The target is an NADPH-dependent FMN reductase-like domain-containing protein from Bilophila.

Target sequence: MESPFPSRAELDPPEQTPHVCLLACSPHPDGSTDAAARLLEQALLSRGATVDRIRLREYAIHPCIGCGYCSAHPGHCVFDGDDVADLFRRMEHADSLILNIPVYFYGPPALLKGFIDRAQIFWEQRREGTRTPRRPAHAVLCAARTRGDRLFEANLLILRCFLDTLGFSLHEPLLLRGVERPTDLLHSQAIAQIERFGLEAAEQATRFYHE

Starting minibinder sequence: MSPEEFKELVEEALEYIEKYGNNPENWKLIKKYGKRLIHYFYSRDELKKNPELKKLMRELMDIIKAH

In silico complex, binder last:
Amino acid sequence: MESPFPSRAELDPPEQTPHVCLLACSPHPDGSTDAAARLLEQALLSRGATVDRIRLREYAIHPCIGCGYCSAHPGHCVFDGDDVADLFRRMEHADSLILNIPVYFYGPPALLKGFIDRAQIFWEQRREGTRTPRRPAHAVLCAARTRGDRLFEANLLILRCFLDTLGFSLHEPLLLRGVERPTDLLHSQAIAQIERFGLEAAEQATRFYHE
Amino acid sequence: MSPEEFKELVEEALEYIEKYGNNPENWKLIKKYGKRLIHYFYSRDELKKNPELKKLMRELMDIIKAH
């Protein structure tokens, strides 16, 4: 069937071009987490992926207040006037997710946790027979501290639940220690690790699309 | 492409869906083209930060999700 739509080079990518939603979760611009996000984006682009980079700090996110409205009104939140619904729509249309998160007191930054708690709306709907294949999700966690056995445990526990609720499966994360400023990436093997991680994430997104 | 050119493509896609979206056979093509528009839009800061385009794209995304 011949397409009724105009042909545009910008809209005719290779058939198997994955779309990756990259959440940059730092509340501060231009830190090590943002530098890592730029490296991830470049790696994804180098493999032909398209990238939606979401800088979470740029959006209006009202935290969940536990009111129960979404239980009584499926699919709806009392705060639907903010940006949260649009962010979830963007994530839903991606072939995979990458979350790039600075560690704050062993956990996520408050802004990210406030966004995560808004997934209550999807948790309320998880038992309504919706079954989708689990798309790959990836996480890059950046901690300023160099020591501590449990530095990443809380983030990973939270992320597994969050991503599972959204229909994603969390793959092996990249855990970076001793990175607070962008220059910290230059003085470690973090750049190469981040680049390799981005290339592998792009490949995983492509593989899932083929299956 | 410019925001105005992109707007025209999205509006044409929405019009096509309105006229022909009641035929299930058209949805393979509609979804394929719609995904290309969505992915292109979000890959460009100058497009995805445009308030008017954001409203149009929300409409397109919701329609594609529902189908």
């Amino acid at each position: 069937m011949e397409s009724p739509f105009p042909s545009r080079a910008e809209l005719d990518p290779p058939e198997q071009t994955p779309h990756v939603c990259l959440l940059a979760c730092s509340p501060h611009p231009d830190g090590s987490t943002d530098a890592a996000a730029r490296l991830l984006e470049q790696a994804l682009l180098s493999r032909g992926a398209t990238v939606d980079r979401i800088r979470l700090r740029e959006y209006a996110i009202h935290p969940c207040i536990g009111c129960g409205y979404c239980s009584a009104h499926p699919g709806h939140c009392v705060f639907d006037g903010d940006d949260v619904a649009d962010l979830f729509r963007r994530m839903e249309h991606a072939d995979s997710l990458i979350l790039n998160i600075p560690v704050y007191f062993y956990g996520p930054p408050a802004l990210l946790k406030g966004f995560i708690d808004r997934a209550q709306i999807f948790w309320e709907q998880r038992r309504e027979g919706t079954r989708t294949p689990r798309r790959p999700a990836h996480a890059v966690l950046c901690a300023a501290r160099t020591r501590g056995d449990r530095l990443f445990e809380a983030n990973l526990l939270i992320l597994r639940c969050f991503l599972d609720t959204l229909g994603f499966s969390l793959h092996e994360p990249l855990l970076l220690r001793g990175v607070e400023r962008p220059t910290d990436l230059l003085h470690s093997q973090a750049i190469a690790q981040i680049e390799r991680f981005g290339l592998e994430a792009a490949e995983q997104a492509t593989r899932f699309y083929h299956e | 492409m410019s925001p105005e050119e992109f707007k025209e493509l999205v509006e044409e896609a929405l019009e096509y869906i309105e006229k022909y979206g009641n035929n299930p056979e058209n949805w393979k093509l509609i979804k394929k083209y719609g995904k290309r528009l969505i992915h292109y839009f979000y890959s460009r800061d100058e497009l995805k930060k445009n308030p008017e385009l954001k409203k149009l794209m929300r409409e397109l995304m919701d329609i594609i999700k529902a189908h």

All structures and binding outcomes described here are computational predictions, not measurements.

The first step puts phenylalanine in place of Leu9, in the binder's first helix, and is predicted to be neutral. Leucine only grazes the target's Pro6, Arg8 and Leu11, whereas the larger ring rests against all three. The fuller contact brings no evident advantage, so the starting design remains the incumbent.

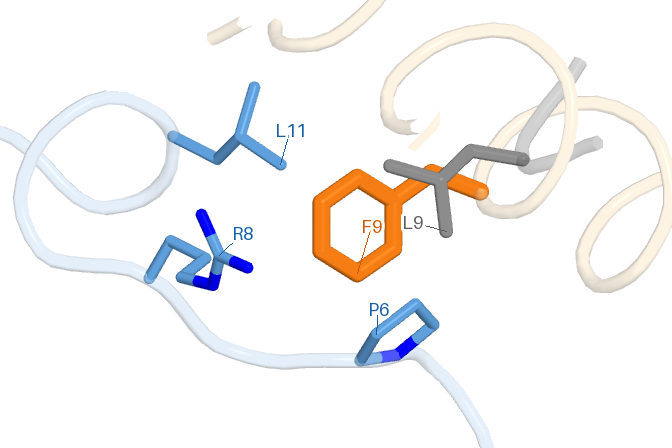
Phenylalanine (orange) in place of the binder's Leu9 (gray), with the target's Pro6, Arg8 and Leu11 in blue. Throughout, dashed lines are the polar contacts of just the one model drawn; the text goes by what most predictions agree on, which may be fewer bonds.

Aspartate in place of Pro3, together with glutamate in place of Leu29, gives a better predicted binder. In the second helix, Leu29 lay against the target's Phe5. Glutamate keeps that contact, and its carboxylate adds a hydrogen bond to the target's Ser3. Elsewhere, binder Arg58 gains a salt bridge to target Asp86, and binder Lys49 no longer sits near the like-charged target Arg55. Binder position 3 makes no lasting contact either way, which points toward Glu29 without isolating it. Both mutations are carried forward.

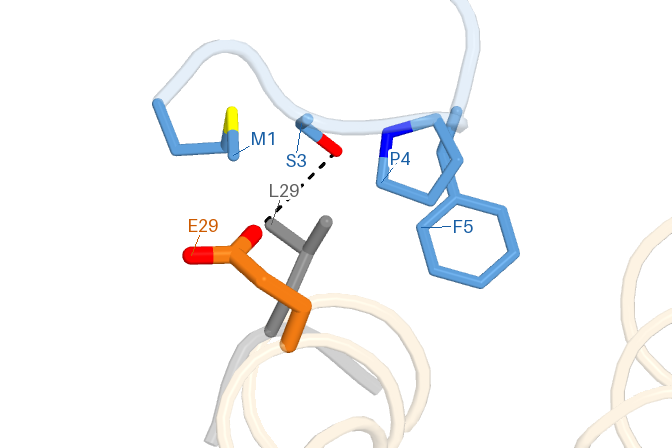
Glutamate in place of Leu29, with the target's Met1, Ser3, Pro4 and Phe5.

With leucine in place of Ala13, in the first helix, the design scores level with the incumbent. The longer side chain turns a glancing contact with the target's Phe5 into real packing, but extra hydrophobic bulk here appears to add little. Alanine stays.

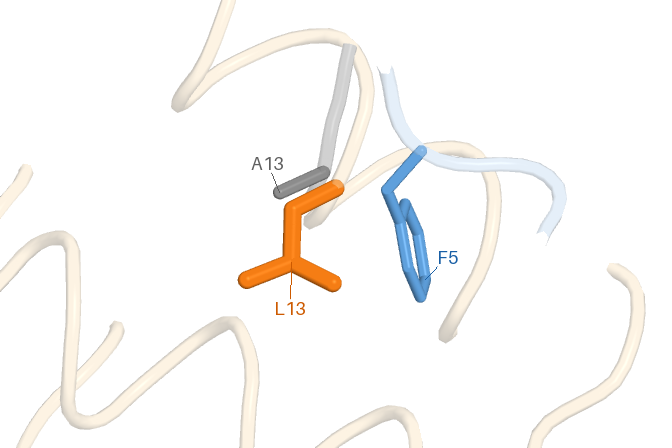
Leucine in place of Ala13, beside the target's Phe5.

Lysine in place of Glu11, on the same helix, leaves the prediction essentially unchanged. Neither side chain holds a contact with the target, which may be why reversing the charge matters so little. The mutation is not kept.

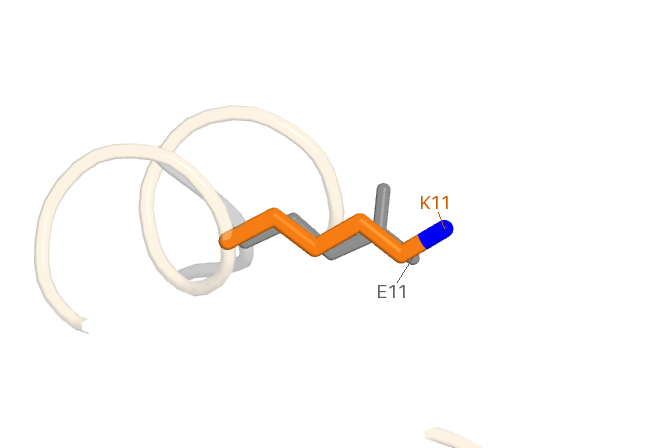
Lysine in place of Glu11, with no target residue near enough to show.

The next step combines methionine in place of Glu29, aspartate in place of Tyr42 and histidine in place of Met61, and it scores far below the incumbent. The variant cannot be placed reliably on the target, so only the old contacts offer clues. Glu29 bonded to the target's Ser3, Tyr42 lay against its Asp52 and Arg90, and Met61 against its Arg89 and His93. Trading an aromatic ring for a negative charge near target Asp52 is plausibly costly, though any of the mutations could contribute. All are discarded.

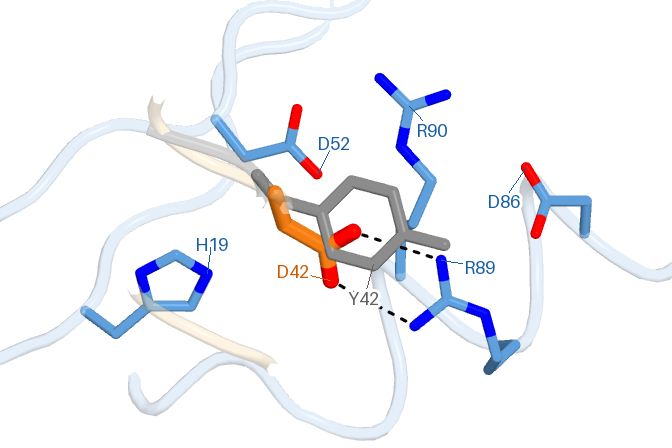
Aspartate in place of Tyr42, with the target's His19, Asp52, Asp86, Arg89 and Arg90.

A variant with glutamate in place of Leu9, phenylalanine in place of Tyr42 and isoleucine in place of Lys48 comes out far behind in the prediction and is dropped. It has no dependable binding geometry. In the incumbent, Lys48 of the third helix forms a salt bridge with the target's Asp52 and a hydrogen bond to the backbone of its Arg53, and an isoleucine side chain can supply neither. Removing the Tyr42 hydroxyl, or losing the packing of Leu9 against target Arg8, may also matter.

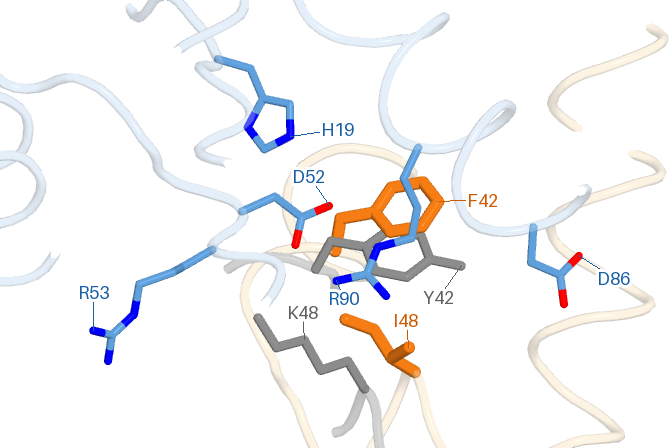
Phenylalanine in place of Tyr42 and isoleucine in place of Lys48, with the target's His19, Asp52, Arg53, Asp86 and Arg90.

Histidine in place of Tyr20, arginine in place of Lys32 and lysine in place of Glu59 together outperform the incumbent in silico. Arg32 just reaches the target's Ser3, where lysine had no stable contact, and binder Arg36 now lies against target Pro13. Binder positions 20 and 59 engage the target neither before nor after. These small shifts do not clearly explain the gain, and the three mutations enter the incumbent as a set.

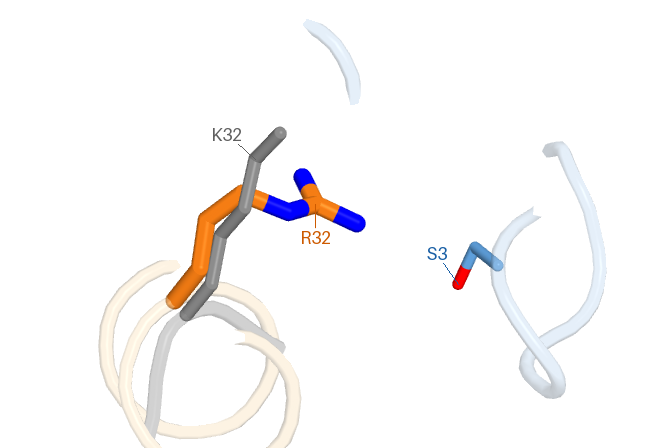
Arginine in place of Lys32, near the target's Ser3.

Proline in place of Tyr16, asparagine in place of Lys48 and asparagine in place of Asp62 make a far poorer predicted binder. Its position on the target is uncertain. Tyr16 had covered the target's Pro4 and Phe5, and proline both removes that ring and tends to disrupt a helix. The neutral asparagines cannot replace the salt bridges from Lys48 to target Asp52 and from Asp62 to target Arg89. Any of these losses could be responsible, and the incumbent stands.

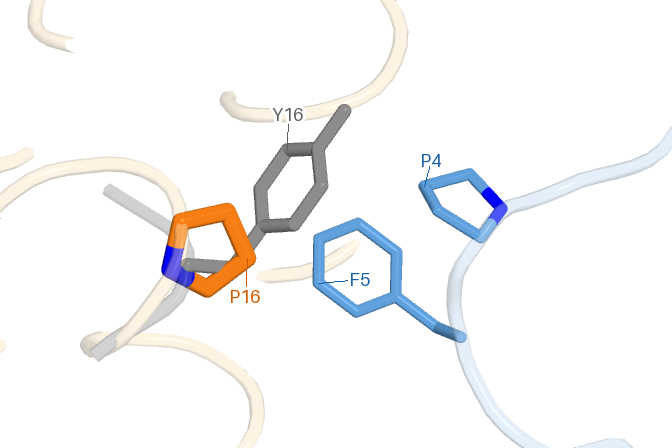
Proline in place of Tyr16, laid onto the earlier design's pose, with the target's Pro4 and Phe5.

In the fourth helix, histidine in place of Ile64 is predicted to be deleterious. Isoleucine brushes the target's His93, and the replacement loses even that. So light a contact may not be the whole explanation, since a more polar ring could also fit less well against the binder's own helices. Ile64 is retained.

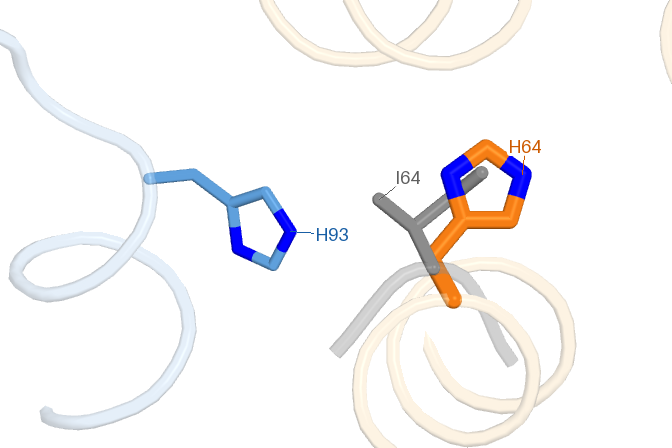
Histidine in place of Ile64, with the target's His93.

Next come phenylalanine in place of Tyr16, leucine in place of Glu29 and isoleucine in place of Lys65, a combination that underperforms by a wide margin in silico. Phe16 still covers the target's Pro4 and Phe5, and Ile65 gains packing against its Glu92 and His93. Leu29, however, cannot hydrogen bond to target Ser3 and only skims the nearby residues, while binder Arg36 loses its bond to the backbone of target Leu11. The new packing apparently fails to offset these polar losses, although no single mutation can be blamed. None is kept.

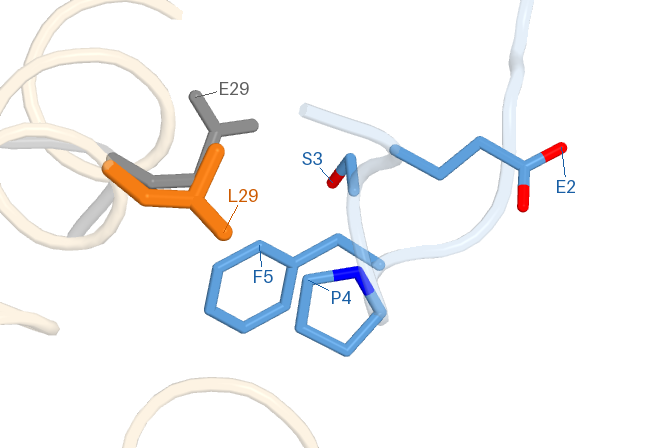
Leucine in place of Glu29, with the target's Glu2, Ser3, Pro4 and Phe5.

Leucine in place of Glu29, lysine in place of Arg32 and glutamate in place of Lys59 restore three starting residues, and the result scores below the incumbent. Here Leu29 sits against the target's Ser3, Pro4 and Phe5, yet the hydrogen bond to Ser3 is again missing, as is the one from binder Arg36 to target Leu11. The light touch of Arg32 on target Ser3 goes too. The pattern suggests that packing alone is not enough at position 29, though other mutations accompany it each time. The incumbent is unchanged.

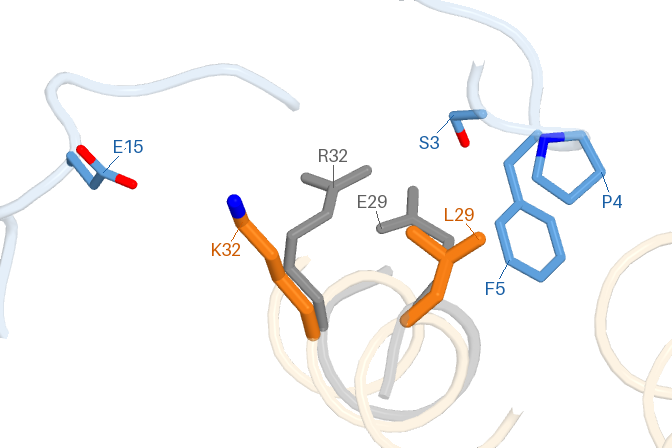
Leucine in place of Glu29 and lysine in place of Arg32, with the target's Ser3, Pro4, Phe5 and Glu15.

Leucine in place of Ala13, now tried on the current incumbent, is predicted to be neutral. As before, it settles against the target's Phe5, which alanine scarcely reaches. That ring may already be adequately covered by the binder's Tyr16 and Tyr33. Alanine is kept.

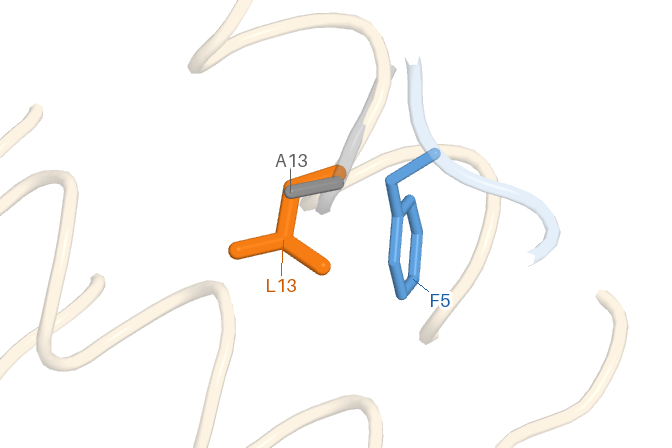
Leucine in place of Ala13, with the target's Phe5.

With phenylalanine in place of Ser43, in the second helix, the design comes out far behind in the prediction and is set aside. Serine lightly touches Thr50 and Val51 on a target strand, and the variant yields no trustworthy complex. This mutation acts alone, and a likely reading is that the ring is too large for the gap between helix and strand.

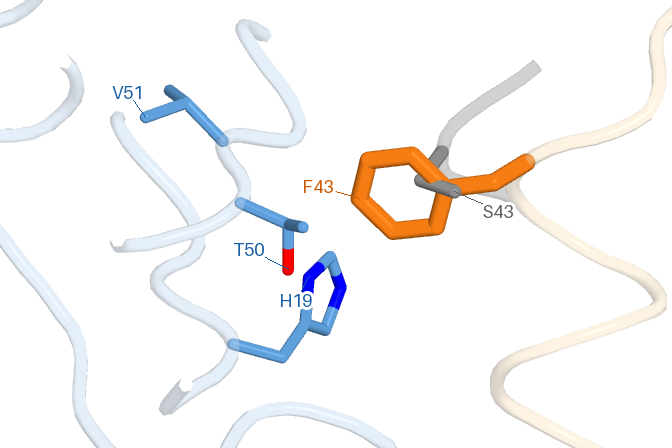
Phenylalanine in place of Ser43, with the target's His19, Thr50 and Val51.

Alanine in place of Met1, arginine in place of Ala13 and serine in place of Arg32 are together predicted to be strongly deleterious. No reliable placement emerges. Shortening Met1 and Arg32 would be expected to remove their respective contacts with the target's Glu10 and Ser3. Position 13 accepts leucine beside target Phe5, but a longer, charged arginine may suit that nonpolar spot less well. The causes cannot be separated, and the incumbent holds.

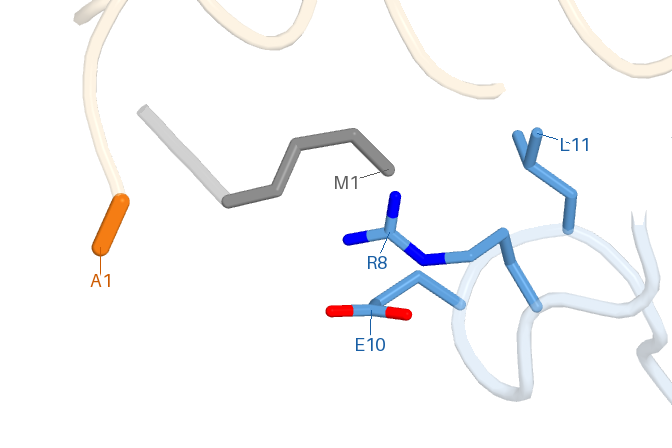
Alanine in place of Met1, laid onto the earlier design's pose, with the target's Arg8, Glu10 and Leu11.

Alanine in place of Phe41, in the second helix, scores far above the incumbent and is adopted. Neither residue has a persistent contact with the target, and the changes appear elsewhere. Binder Met1 gains a backbone hydrogen bond to target Glu10, binder Lys54 a salt bridge to target Asp83, and binder Met61 packing against target Arg90, while binder Glu29 gives up its contact with target Pro4. Removing the bulky ring may let the helices settle differently against the target, but that is an inference.

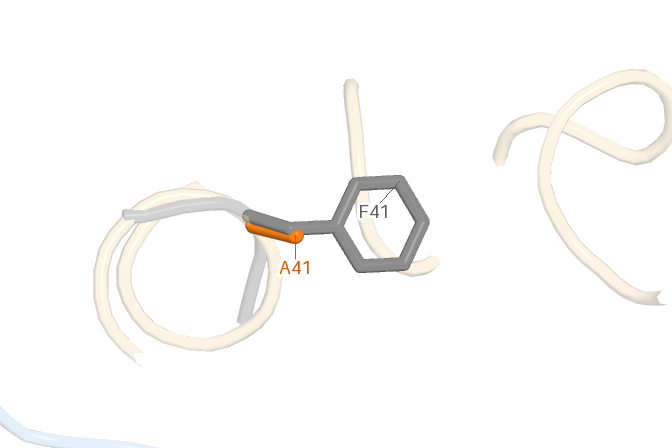
Alanine in place of Phe41, with no target residue near enough to show.

This design is the best overall and a far better predicted binder than the start, with a confidently modelled interface. It carries Asp3, His20, Glu29, Arg32, Ala41 and Lys59.

Final sequence: MSDEEFKELVEEALEYIEKHGNNPENWKEIKRYGKRLIHYAYSRDELKKNPELKKLMRKLMDIIKAH

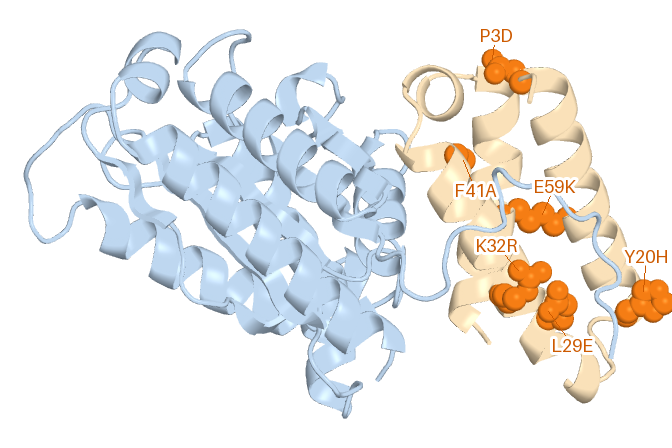
The whole final complex, with the target in pale blue, the binder in pale orange and the side chains that differ from the start as orange spheres.

Along the target's N-terminal loop, the predictions favor a nonpolar surface edged with polar partners. The binder's Tyr16, Ile30 and Tyr33 gather around target Phe5, and its Met1, Tyr33, Leu37 and Tyr40 around target Leu11. Binder position 29 appears best served by a side chain that both packs and hydrogen bonds to target Ser3. Binder arginines at 32 and 36 pair with target Asp12, and binder Glu5 with target Arg8.

On the target's strands and helices, the favored pattern is complementary charge, with the binder's Lys48, Lys54, Arg58 and Asp62 meeting the target's Asp52, Asp83, Asp86 and Arg89, respectively. Binder Tyr42 lays its ring against target Asp52 and Arg90, while the binder's hydrophobic Ile38, Met61 and Ile64 surround target His93, whose backbone bonds to binder His39.

The predictions also favor alanine over phenylalanine at binder position 41. They argue against a bulky ring at 43 and histidine at 64 and, less directly, against giving up Glu29, Tyr42 or Lys48. Larger hydrophobic side chains at 9 and 13 add contact with no predicted benefit.